Nanobody design against PTS sugar transporter subunit IIA

The target was PTS sugar transporter subunit IIA from a Phycisphaerae bacterium.

Target sequence: MTELTEYLTPERVVVLKSVTKADALGELVDVLVATDGGVSAEELIKEVWKREDLMSTGIGNGLAIPHVRMSGIRLAAMVVGVSRAGIDDYESLDKKPVHIIVLIAAPEGAHETYIRMLAKVADVLKEDTLRQAAIEADEPATIHRILTEGKA

Starting nanobody, numbered sequentially along the chain: QVQLQESGGGLVQAGGSLRLSCTVSGRTSSDYYLGWFRQAAGKGREFVAAMSWSDGGAYHTDSVKGRFTISKDSAKNTMYLQMNSLKPEDTAVYYCAHNELMPVLLEGGNIANWGQGTQVTVSS

Here is the predicted structure of the unmutated complex.
């Protein structure tokens, strides 16, 4: 089991239908709000874009980690979206399409939790075989297992 | 523009200790996170530890947890990395960085302002 098990439930993994950055982020925000009734979709997407507008969270190797700290979040949460085709307009450091988007939302004062979540996502997804297996998976349950068990 | 200057590296035997310093200067209207990263020869930069400047909340990667401690002195605008029980695999150039992202596979300063680095060499 990876350390992502604590943050990632099966209901928060999706195969993205979106082909643009904006639609993909909206899709992930909707998943978070549907599974956490304590935050407004309008507020969450606004804070996500406020952060993304400072600098894109596309960090290379097909991975992006949009993240926010905001009031209204009681427990840190993670939503994963996967696009086999890739999201071309998600600016990334290696100039390649983004295939895996990990949305992180954390309580405003939870700096250590926030740092830990970002570091753990990056550590799990540094492995090429795990990333490729997640990208090629057809079903959210398979993606969840790959990410939480750390096995292709 | 934020400028970062590392110091305190050197050569030390396994089991020894070093304390790295990172002095922060330039314009910082809000300083959310400072971190330490390291790069061994022939490898990419890897995350070591980071802290929130405002309240000191910190996280250390598992390979250094219990041996390394990140801290700060706000009056001196300085972040520290206390490194105890050093191992040969800790040999690397250590960089301090400032940004809101914790990059794992990055090179250069696109996401963060980086210092020039300080070499730590741990002999067996």
């Amino acid at each position: 089991m990876t350390e992502l098990t604590e943050y990632l439930t099966p209901e928060r993994v999706v195969v993205l239908k979106s082909v643009t950055k904006a639609d993909a982020l909206g899709e992930l925000v909707d998943v978070l709000v549907a599974t956490d009734g304590g935050v407004s979709a309008e507020e969450l997407i606004k804070e996500v874009w406020k952060r993304e507008d400072l600098m894109s969270t596309g960090i290379g190797n097909g991975l992006a980690i949009p993240h926010v700290r905001m009031s209204g979040i009681r427990l840190a949460a993670m939503v994963v979206g996967v696009s086999r085709a890739g999201i071309d307009d998600y600016e990334s450091l290696d100039k390649k399409p983004v295939h895996i988007i990990v949305l992180i939302a954390a309580p405003e004062g939870a700096h250590e939790t926030y740092i830990r979540m970002l570091a753990k996502v990056a550590d799990v997804l540094k492995e090429d075989t795990l990333r490729q297996a997640a990208i090629e998976a057809d079903e959210p349950a398979t993606i969840h297992r790959i990410l939480t068990e750390g096995k292709a | 523009q934020v400028q970062l200057q590392e110091s305190g590296g050197g050569l030390v035997q396994a089991g020894g200790s070093l304390r790295l310093s990172c002095t922060v200067s330039g314009r910082t209207s809000s300083d959310y996170y400072l971190g330490w990263f390291r790069q061994a020869a022939g490898k990419g930069r890897e995350f070591v530890a980071a802290m929130s400047w405002s309240d000191g909340g910190a996280y250390h990667t598992d390979s250094v947890k219990g041996r390394f401690t990140i801290s700060k002195d706000s009056a001196k605008n300085t972040m520290y990395l206390q490194m105890n029980s050093l191992k040969p695999e800790d040999t690397a150039v250590y960089y301090c960085a400032h940004n809101e992202l914790m990059p794992v596979l990055l090179e250069g300063g696109n996401i963060a302002n980086w210092g020039q680095g300080t070499q730590v060499t741990v002999s067996s």

All structures and binding outcomes here are computer predictions, not measurements.

The first step was P103A, at a CDR3 proline that made no consistent contact with the target. With this mutation, the binder was predicted to hold the target about as tightly as before, so the starting design remained the incumbent. In a shifted pose, Ala103 lay against the target's Ile59 and Leu118 and its CDR3 neighbours gained packing, while the binder's Tyr33 lost contact with His111, Tyr114 and Ile115. The gains and losses may have cancelled.

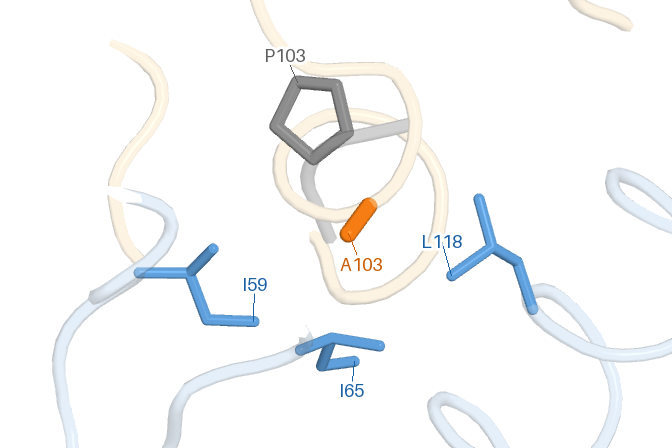
P103A beside the target's Ile59, Ile65 and Leu118, with the old side chain gray, the new one orange and target residues blue. These views use one predicted model apiece and draw its polar contacts as dashes; a bond that most other predictions lack is treated as absent in the text.

Next came G57A+E107M. Gly57 in CDR2 only grazed the target's Glu112 and Ile115, and Glu107 in CDR3 had no regular partner. The predicted effect on binding was positive, and the pair became the incumbent. The pose moved, setting Ala57 against the target's His111 and Glu112 and Met107 against Ala122 and Lys126, while the binder's Asp55 gained a hydrogen bond to His111. Both mutations added nonpolar contact, though this step could not divide the credit.

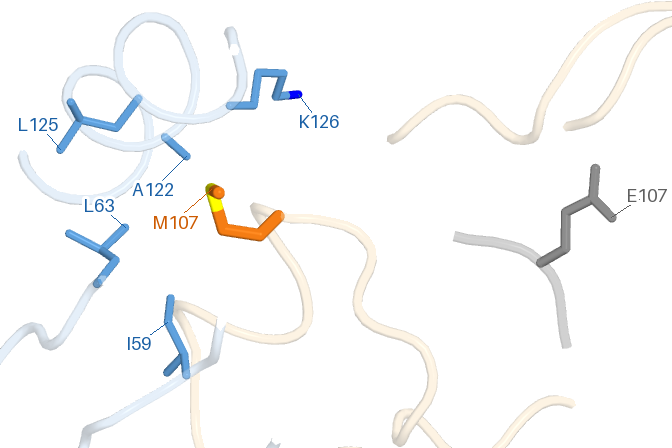
E107M near the target's Ala122, Leu125 and Lys126, with the old binder laid onto the new pose.

Y59T replaced a CDR2 tyrosine that rested on Ile115, Arg116 and Ala119 of a target helix. The predicted outcome was a steep decline, and the mutation was dropped. The variant could not be placed reliably on the target. Threonine was probably too short to cover the stretch of helix that the ring had spanned.

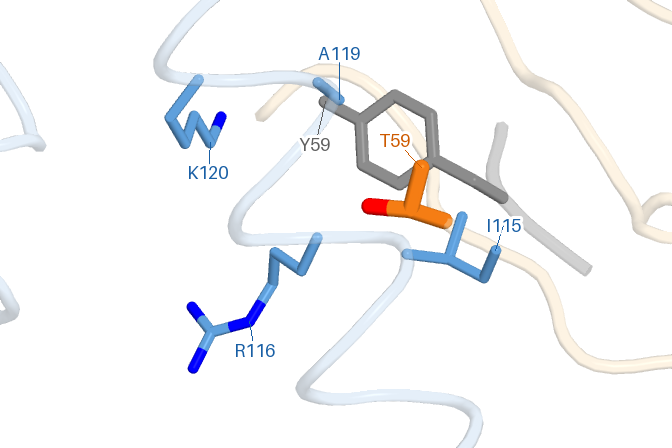
Y59T with the target's Ile115, Arg116, Ala119 and Lys120.

L101G, applied to a CDR3 leucine lying on the target's Met55 and Thr57, yielded a much looser binder in the prediction and was not kept. The Gly101 backbone hydrogen-bonded to the target's Arg51, but the pose changed and the binder's Met102 left Ile115 and Leu118. Removing the side chain likely cost both its packing and some of the loop's rigidity.

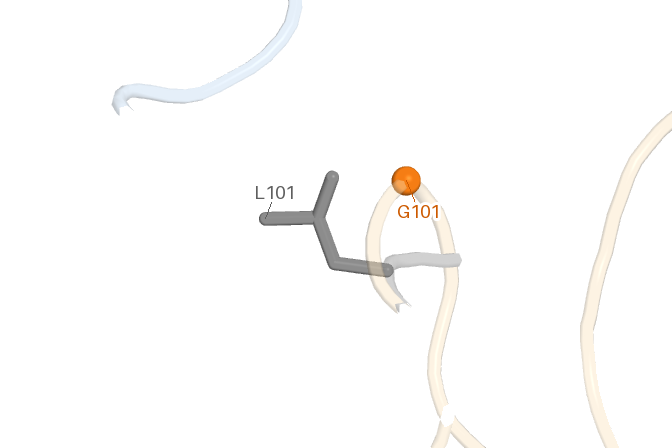
L101G, with the old binder laid onto the new pose and no target residue near enough to draw.

A57S+M107D changed the alanine touching the target's His111 and Glu112 and the methionine touching Ala122 and Lys126. The complex was predicted to form far less readily, and the incumbent stayed. No dependable pose emerged. Both mutations put polar groups where nonpolar ones had packed, so either could have been responsible.

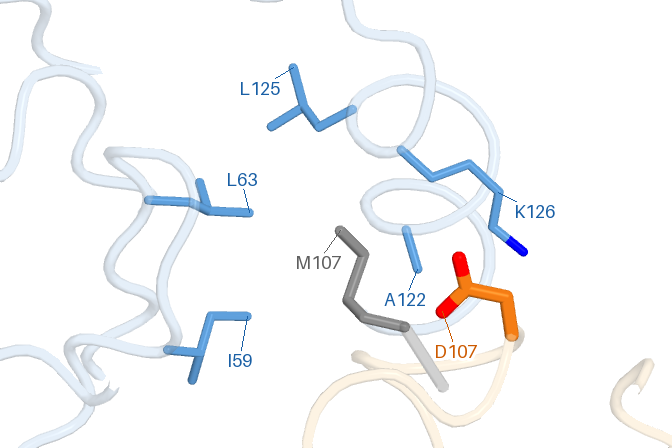
M107D near the target's Leu63, Ala122 and Lys126, with the variant laid onto the earlier design's pose.

Y33R+D55Y altered Tyr33 in CDR1 and Asp55 in CDR2, each of which lay against the target's His111 and hydrogen-bonded to it. Binding was expected to be much weaker than the incumbent's, and the pair was discarded. The variant had no trustworthy pose, plausibly because the histidine had lost both partners at once.

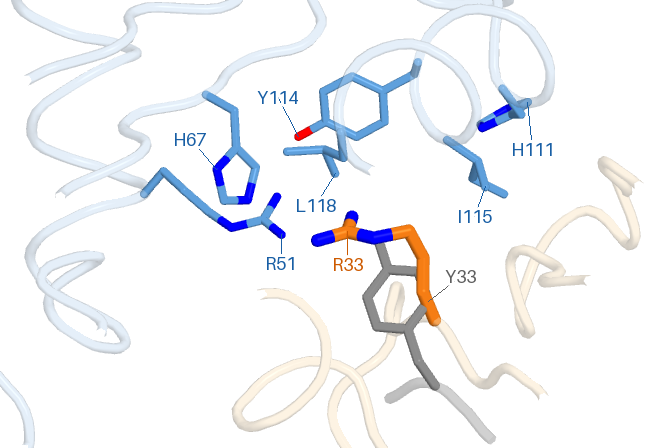
Y33R with the target's Arg51, His67, His111, Tyr114 and Ile115.

D55I+L106N replaced that same aspartate together with a CDR3 leucine seated on the target's Leu118 and Ala119. The binder was predicted to grip far less tightly, and neither mutation was retained. Its placement was again uncertain. Isoleucine cannot hydrogen-bond through its side chain, and asparagine is a poor match for a nonpolar helix face, but their separate costs were unknown.

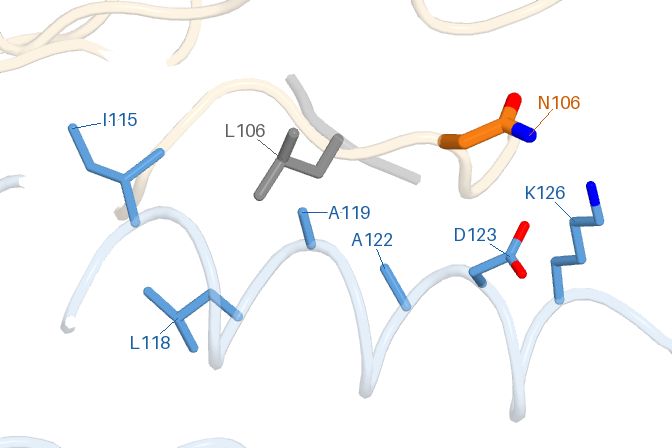
L106N with the target's Ile115, Leu118, Ala119 and Ala122.

G109T added a side chain at a CDR3 position with no lasting target contact. Its effect on predicted binding was positive, and it joined the incumbent. Thr109 only brushed the target's Asn61, which hardly explains the gain. Replacing a flexible glycine may have steadied the loop.

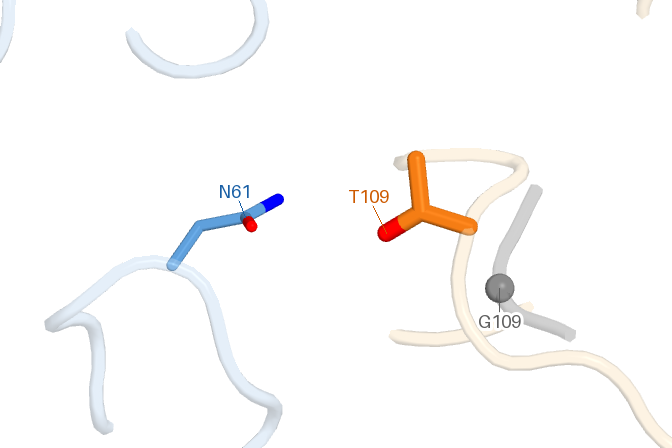
G109T beside the target's Asn61.

The next change was P103A+M107Y. In the incumbent, Pro103 sat on the target's Ile59, Ile65 and Leu118, and Met107 on Leu63, Ala122, Leu125 and Lys126. The predicted outcome was a large improvement, and both mutations were carried forward. Tyr107 kept the methionine's contacts, extended to Ile59 and Asn61, and hydrogen-bonded to Asn61, Arg131 and the backbone of Leu125. Ala103 stayed on Ile59 and Leu118, and the binder's Val104 reached Leu93. A ring with a polar tip seemed well suited to this nonpolar patch and its polar rim. P103A alone had been neutral, which pointed toward the tyrosine, but that test was in a different background and the credit remained shared.

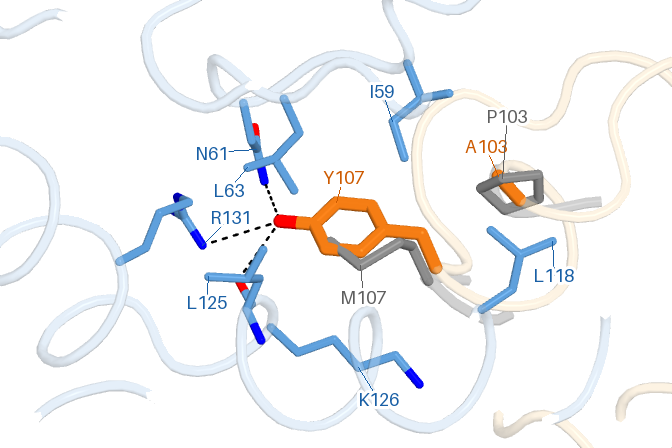
P103A+M107Y with the target's Ile59, Asn61, Leu63, Leu118, Leu125, Lys126 and Arg131.

Y33D, applied to the tyrosine that packed against and hydrogen-bonded to the target's His111, gave a far looser predicted binder and was rejected. No reliable pose was found. Aspartate can accept hydrogen bonds, but it probably lacked the reach and broad surface of the ring.

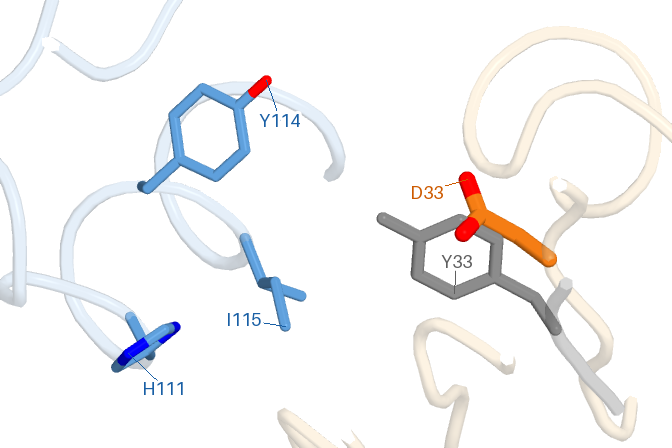
Y33D with the target's His111, Tyr114 and Ile115.

E100D+L101I made conservative substitutions in CDR3, where Glu100 touched the target's Met55 and Leu101 touched Met55 and Thr57. The modelled complex formed much less readily, leaving the incumbent in place. Asp100 kept Met55 and made a salt bridge to Arg51, but the pose shifted, Ile101 merely skimmed Ile115, and the binder's Ala103 and Val104 lost packing. The shorter acid or the isoleucine's branching near the backbone may have displaced the loop, and new salt bridges did not compensate.

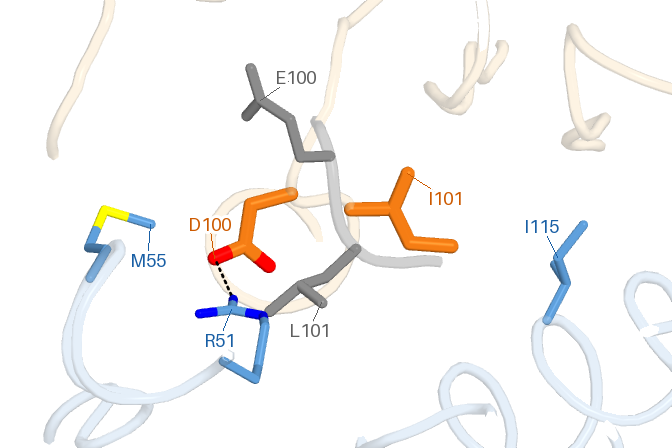
E100D+L101I near the target's Arg51, Met55 and Ile115, with the old binder laid onto the new pose.

Y33R+V104K changed the tyrosine on the target's His111 and a CDR3 valine on Ile59 and Leu93. Expected binding was far weaker than the incumbent's, and the pair was set aside. Arg33 found no stable partner and Lys104 kept only Leu93. The binder's Ala103 also lost its packing, and Asn110 its hydrogen bond to the target's Ile59 backbone. Losing the ring and bringing a charge to a nonpolar patch could each have contributed.

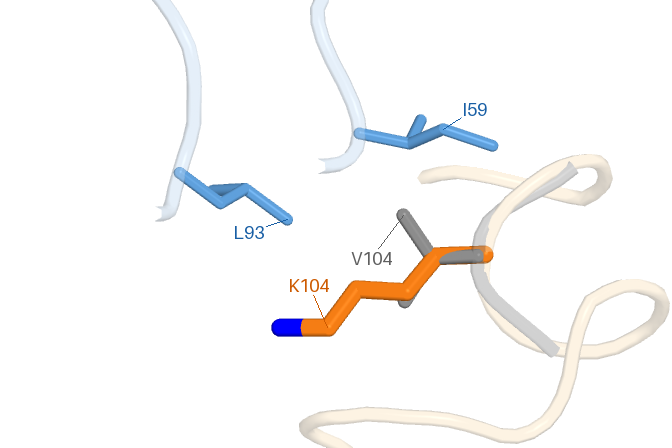
V104K with the target's Ile59 and Leu93.

Y59F removed the hydroxyl from the tyrosine lying along the target's Ile115, Arg116 and Ala119. The binder was predicted to bind about as tightly, and the incumbent kept its tyrosine. Phe59 made the same contacts. Taken with Y59T, this suggested that the ring mattered here and the hydroxyl was dispensable.

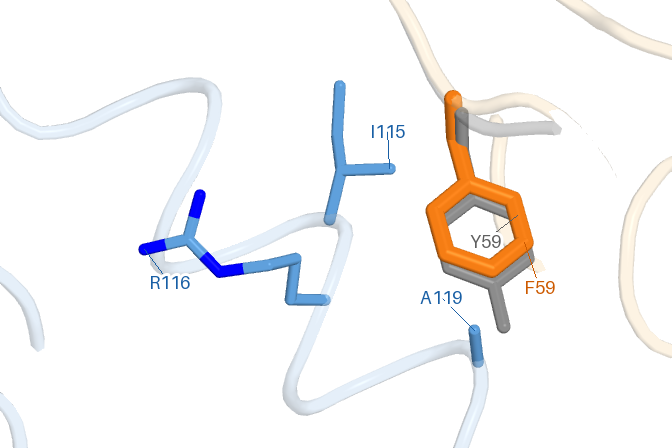
Y59F with the target's Ile115, Arg116 and Ala119.

L101F+T109V replaced the leucine on the target's Met55 and Thr57 and the threonine at the fringe of Ile59 and Asn61. The computed effect on binding was negative, and the pair was not adopted. Phe101 spread onto Arg51, Ser56 and His67 as well, while Val109 stayed as peripheral as the threonine. These contacts did not explain the loss, which could have come from a poorly fitting ring or from the missing hydroxyl.

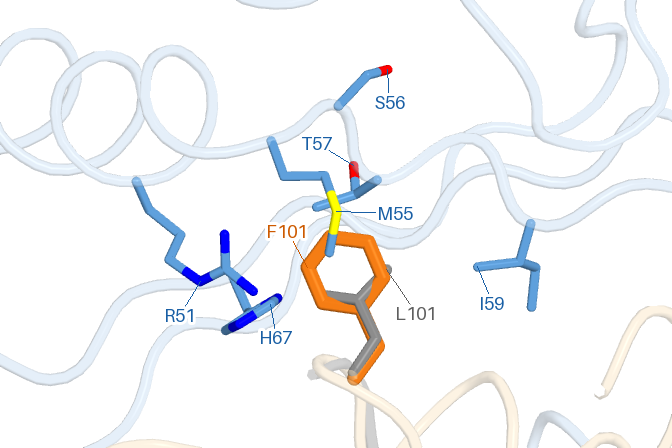
L101F with the target's Arg51, Met55, Ser56, Thr57 and His67.

A57R+A103T enlarged the alanine against the target's His111 and the one against Ile59 and Leu118. The prediction was a sharp decline, so both alanines stayed. Arg57 hydrogen-bonded to His111 but came close to the target's like-charged Arg69, and the binder's Tyr33 and Asp55 lost their own bonds to the histidine. Thr103 traded Ile59 for Ile65. Crowding and repulsion around the arginine offered a likely reason, though the threonine may also have played a part.

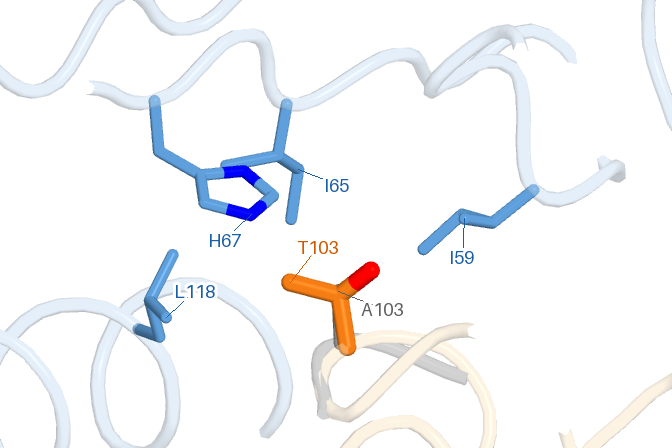
A103T with the target's Ile59, Ile65, His67 and Leu118.

A57G+Y107T shrank the alanine on the target's His111 and the tyrosine that stretched from Ile59 and Leu63 to Leu125 and Arg131. It yielded a much looser predicted binder and was abandoned. Gly57 made only glancing contact. Thr107 retained just Ile59 and Ala122, with none of the tyrosine's hydrogen bonds, and the binder's Leu106 lost its backbone bond to Lys126. Either site could have accounted for the drop.

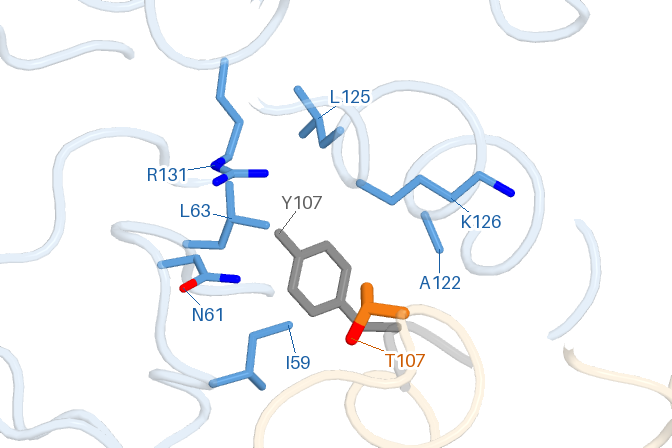
Y107T with the target's Ile59, Asn61, Leu63, Ala122, Leu125 and Arg131.

A57G was then tried alone, removing only the methyl group that met the target's His111. The complex was predicted to form far less readily, and Ala57 was kept. Gly57 scarcely reached His111 or Ile115, and the binder's Tyr33 lost its hydrogen bond to the histidine. The alanine probably helped hold this cluster together, through packing or a stiffer CDR2. The previous step's loss therefore could not be assigned to Y107T.

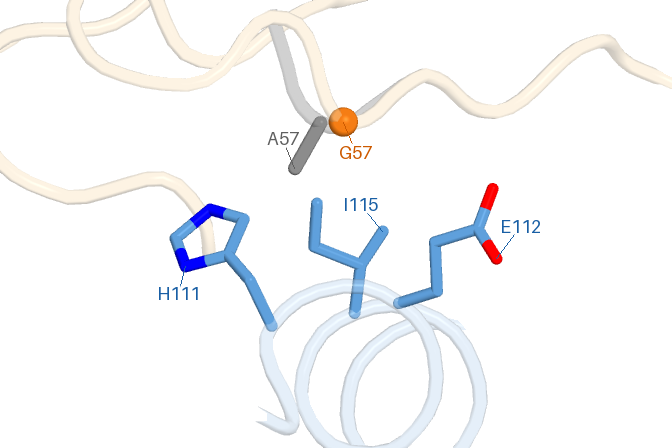
A57G with the target's His111, Glu112 and Ile115.

A103F+Y107F placed a ring at the alanine on the target's Ile59 and Leu118, and removed the hydroxyl from the tyrosine hydrogen-bonded to Asn61, Arg131 and the Leu125 backbone. Binding was expected to be on par with the incumbent's, which stayed. Phe103 added the target's Ile65, Val121 and Ala122, while Phe107 kept the tyrosine's packing without its hydrogen bonds, and the binder's Val104 left Leu93. Extra packing may have offset the lost bonds, or neither change may have mattered much.

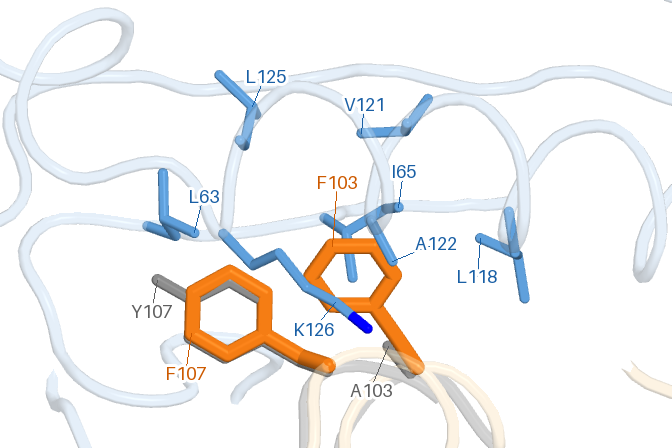
A103F+Y107F with the target's Leu63, Ile65, Leu118, Val121, Ala122 and Leu125.

The best design overall was G57A+P103A+E107Y+G109T relative to the start. It had a confidently modelled interface and far better predicted binding than the starting nanobody.

Final sequence: QVQLQESGGGLVQAGGSLRLSCTVSGRTSSDYYLGWFRQAAGKGREFVAAMSWSDGAAYHTDSVKGRFTISKDSAKNTMYLQMNSLKPEDTAVYYCAHNELMAVLLYGTNIANWGQGTQVTVSS

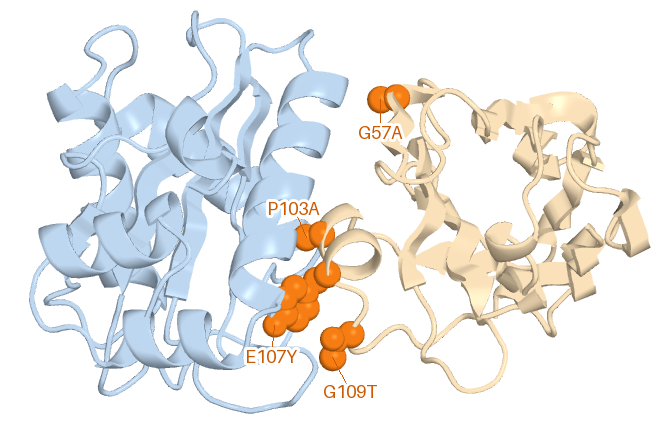
The final complex, with the target pale blue, the binder pale orange and side chains that differ from the start as orange spheres.

The predictions favored a binder that enclosed the target's His111 and covered the neighbouring nonpolar surface. At the histidine, they favored Tyr33 and Asp55 as hydrogen-bond partners, with a small alanine at binder position 57. Position 59 needed an aromatic ring, tyrosine or phenylalanine, along the target's Ile115, Arg116 and Ala119. In CDR3, the preferred design had Leu101 on the target's Met55 and Thr57, nonpolar Met102, Val104 and Leu106 over Ile59, Leu93, Ile115 and Leu118, and a large ring at 107 across Leu63, Ala122 and Leu125. Position 103 accommodated alanine or, alongside Phe107, phenylalanine, and threonine was preferred to glycine at 109.

The clearest things to avoid, by these predictions, were glycine at binder position 57 or 101 and a short polar side chain at 33 or 59. Charged or polar residues at 104, 106 and 107, such as lysine, asparagine and aspartate respectively, and arginine at 57 also fared badly, though only alongside other mutations. New salt bridges did not rescue variants that had lost their CDR3 packing.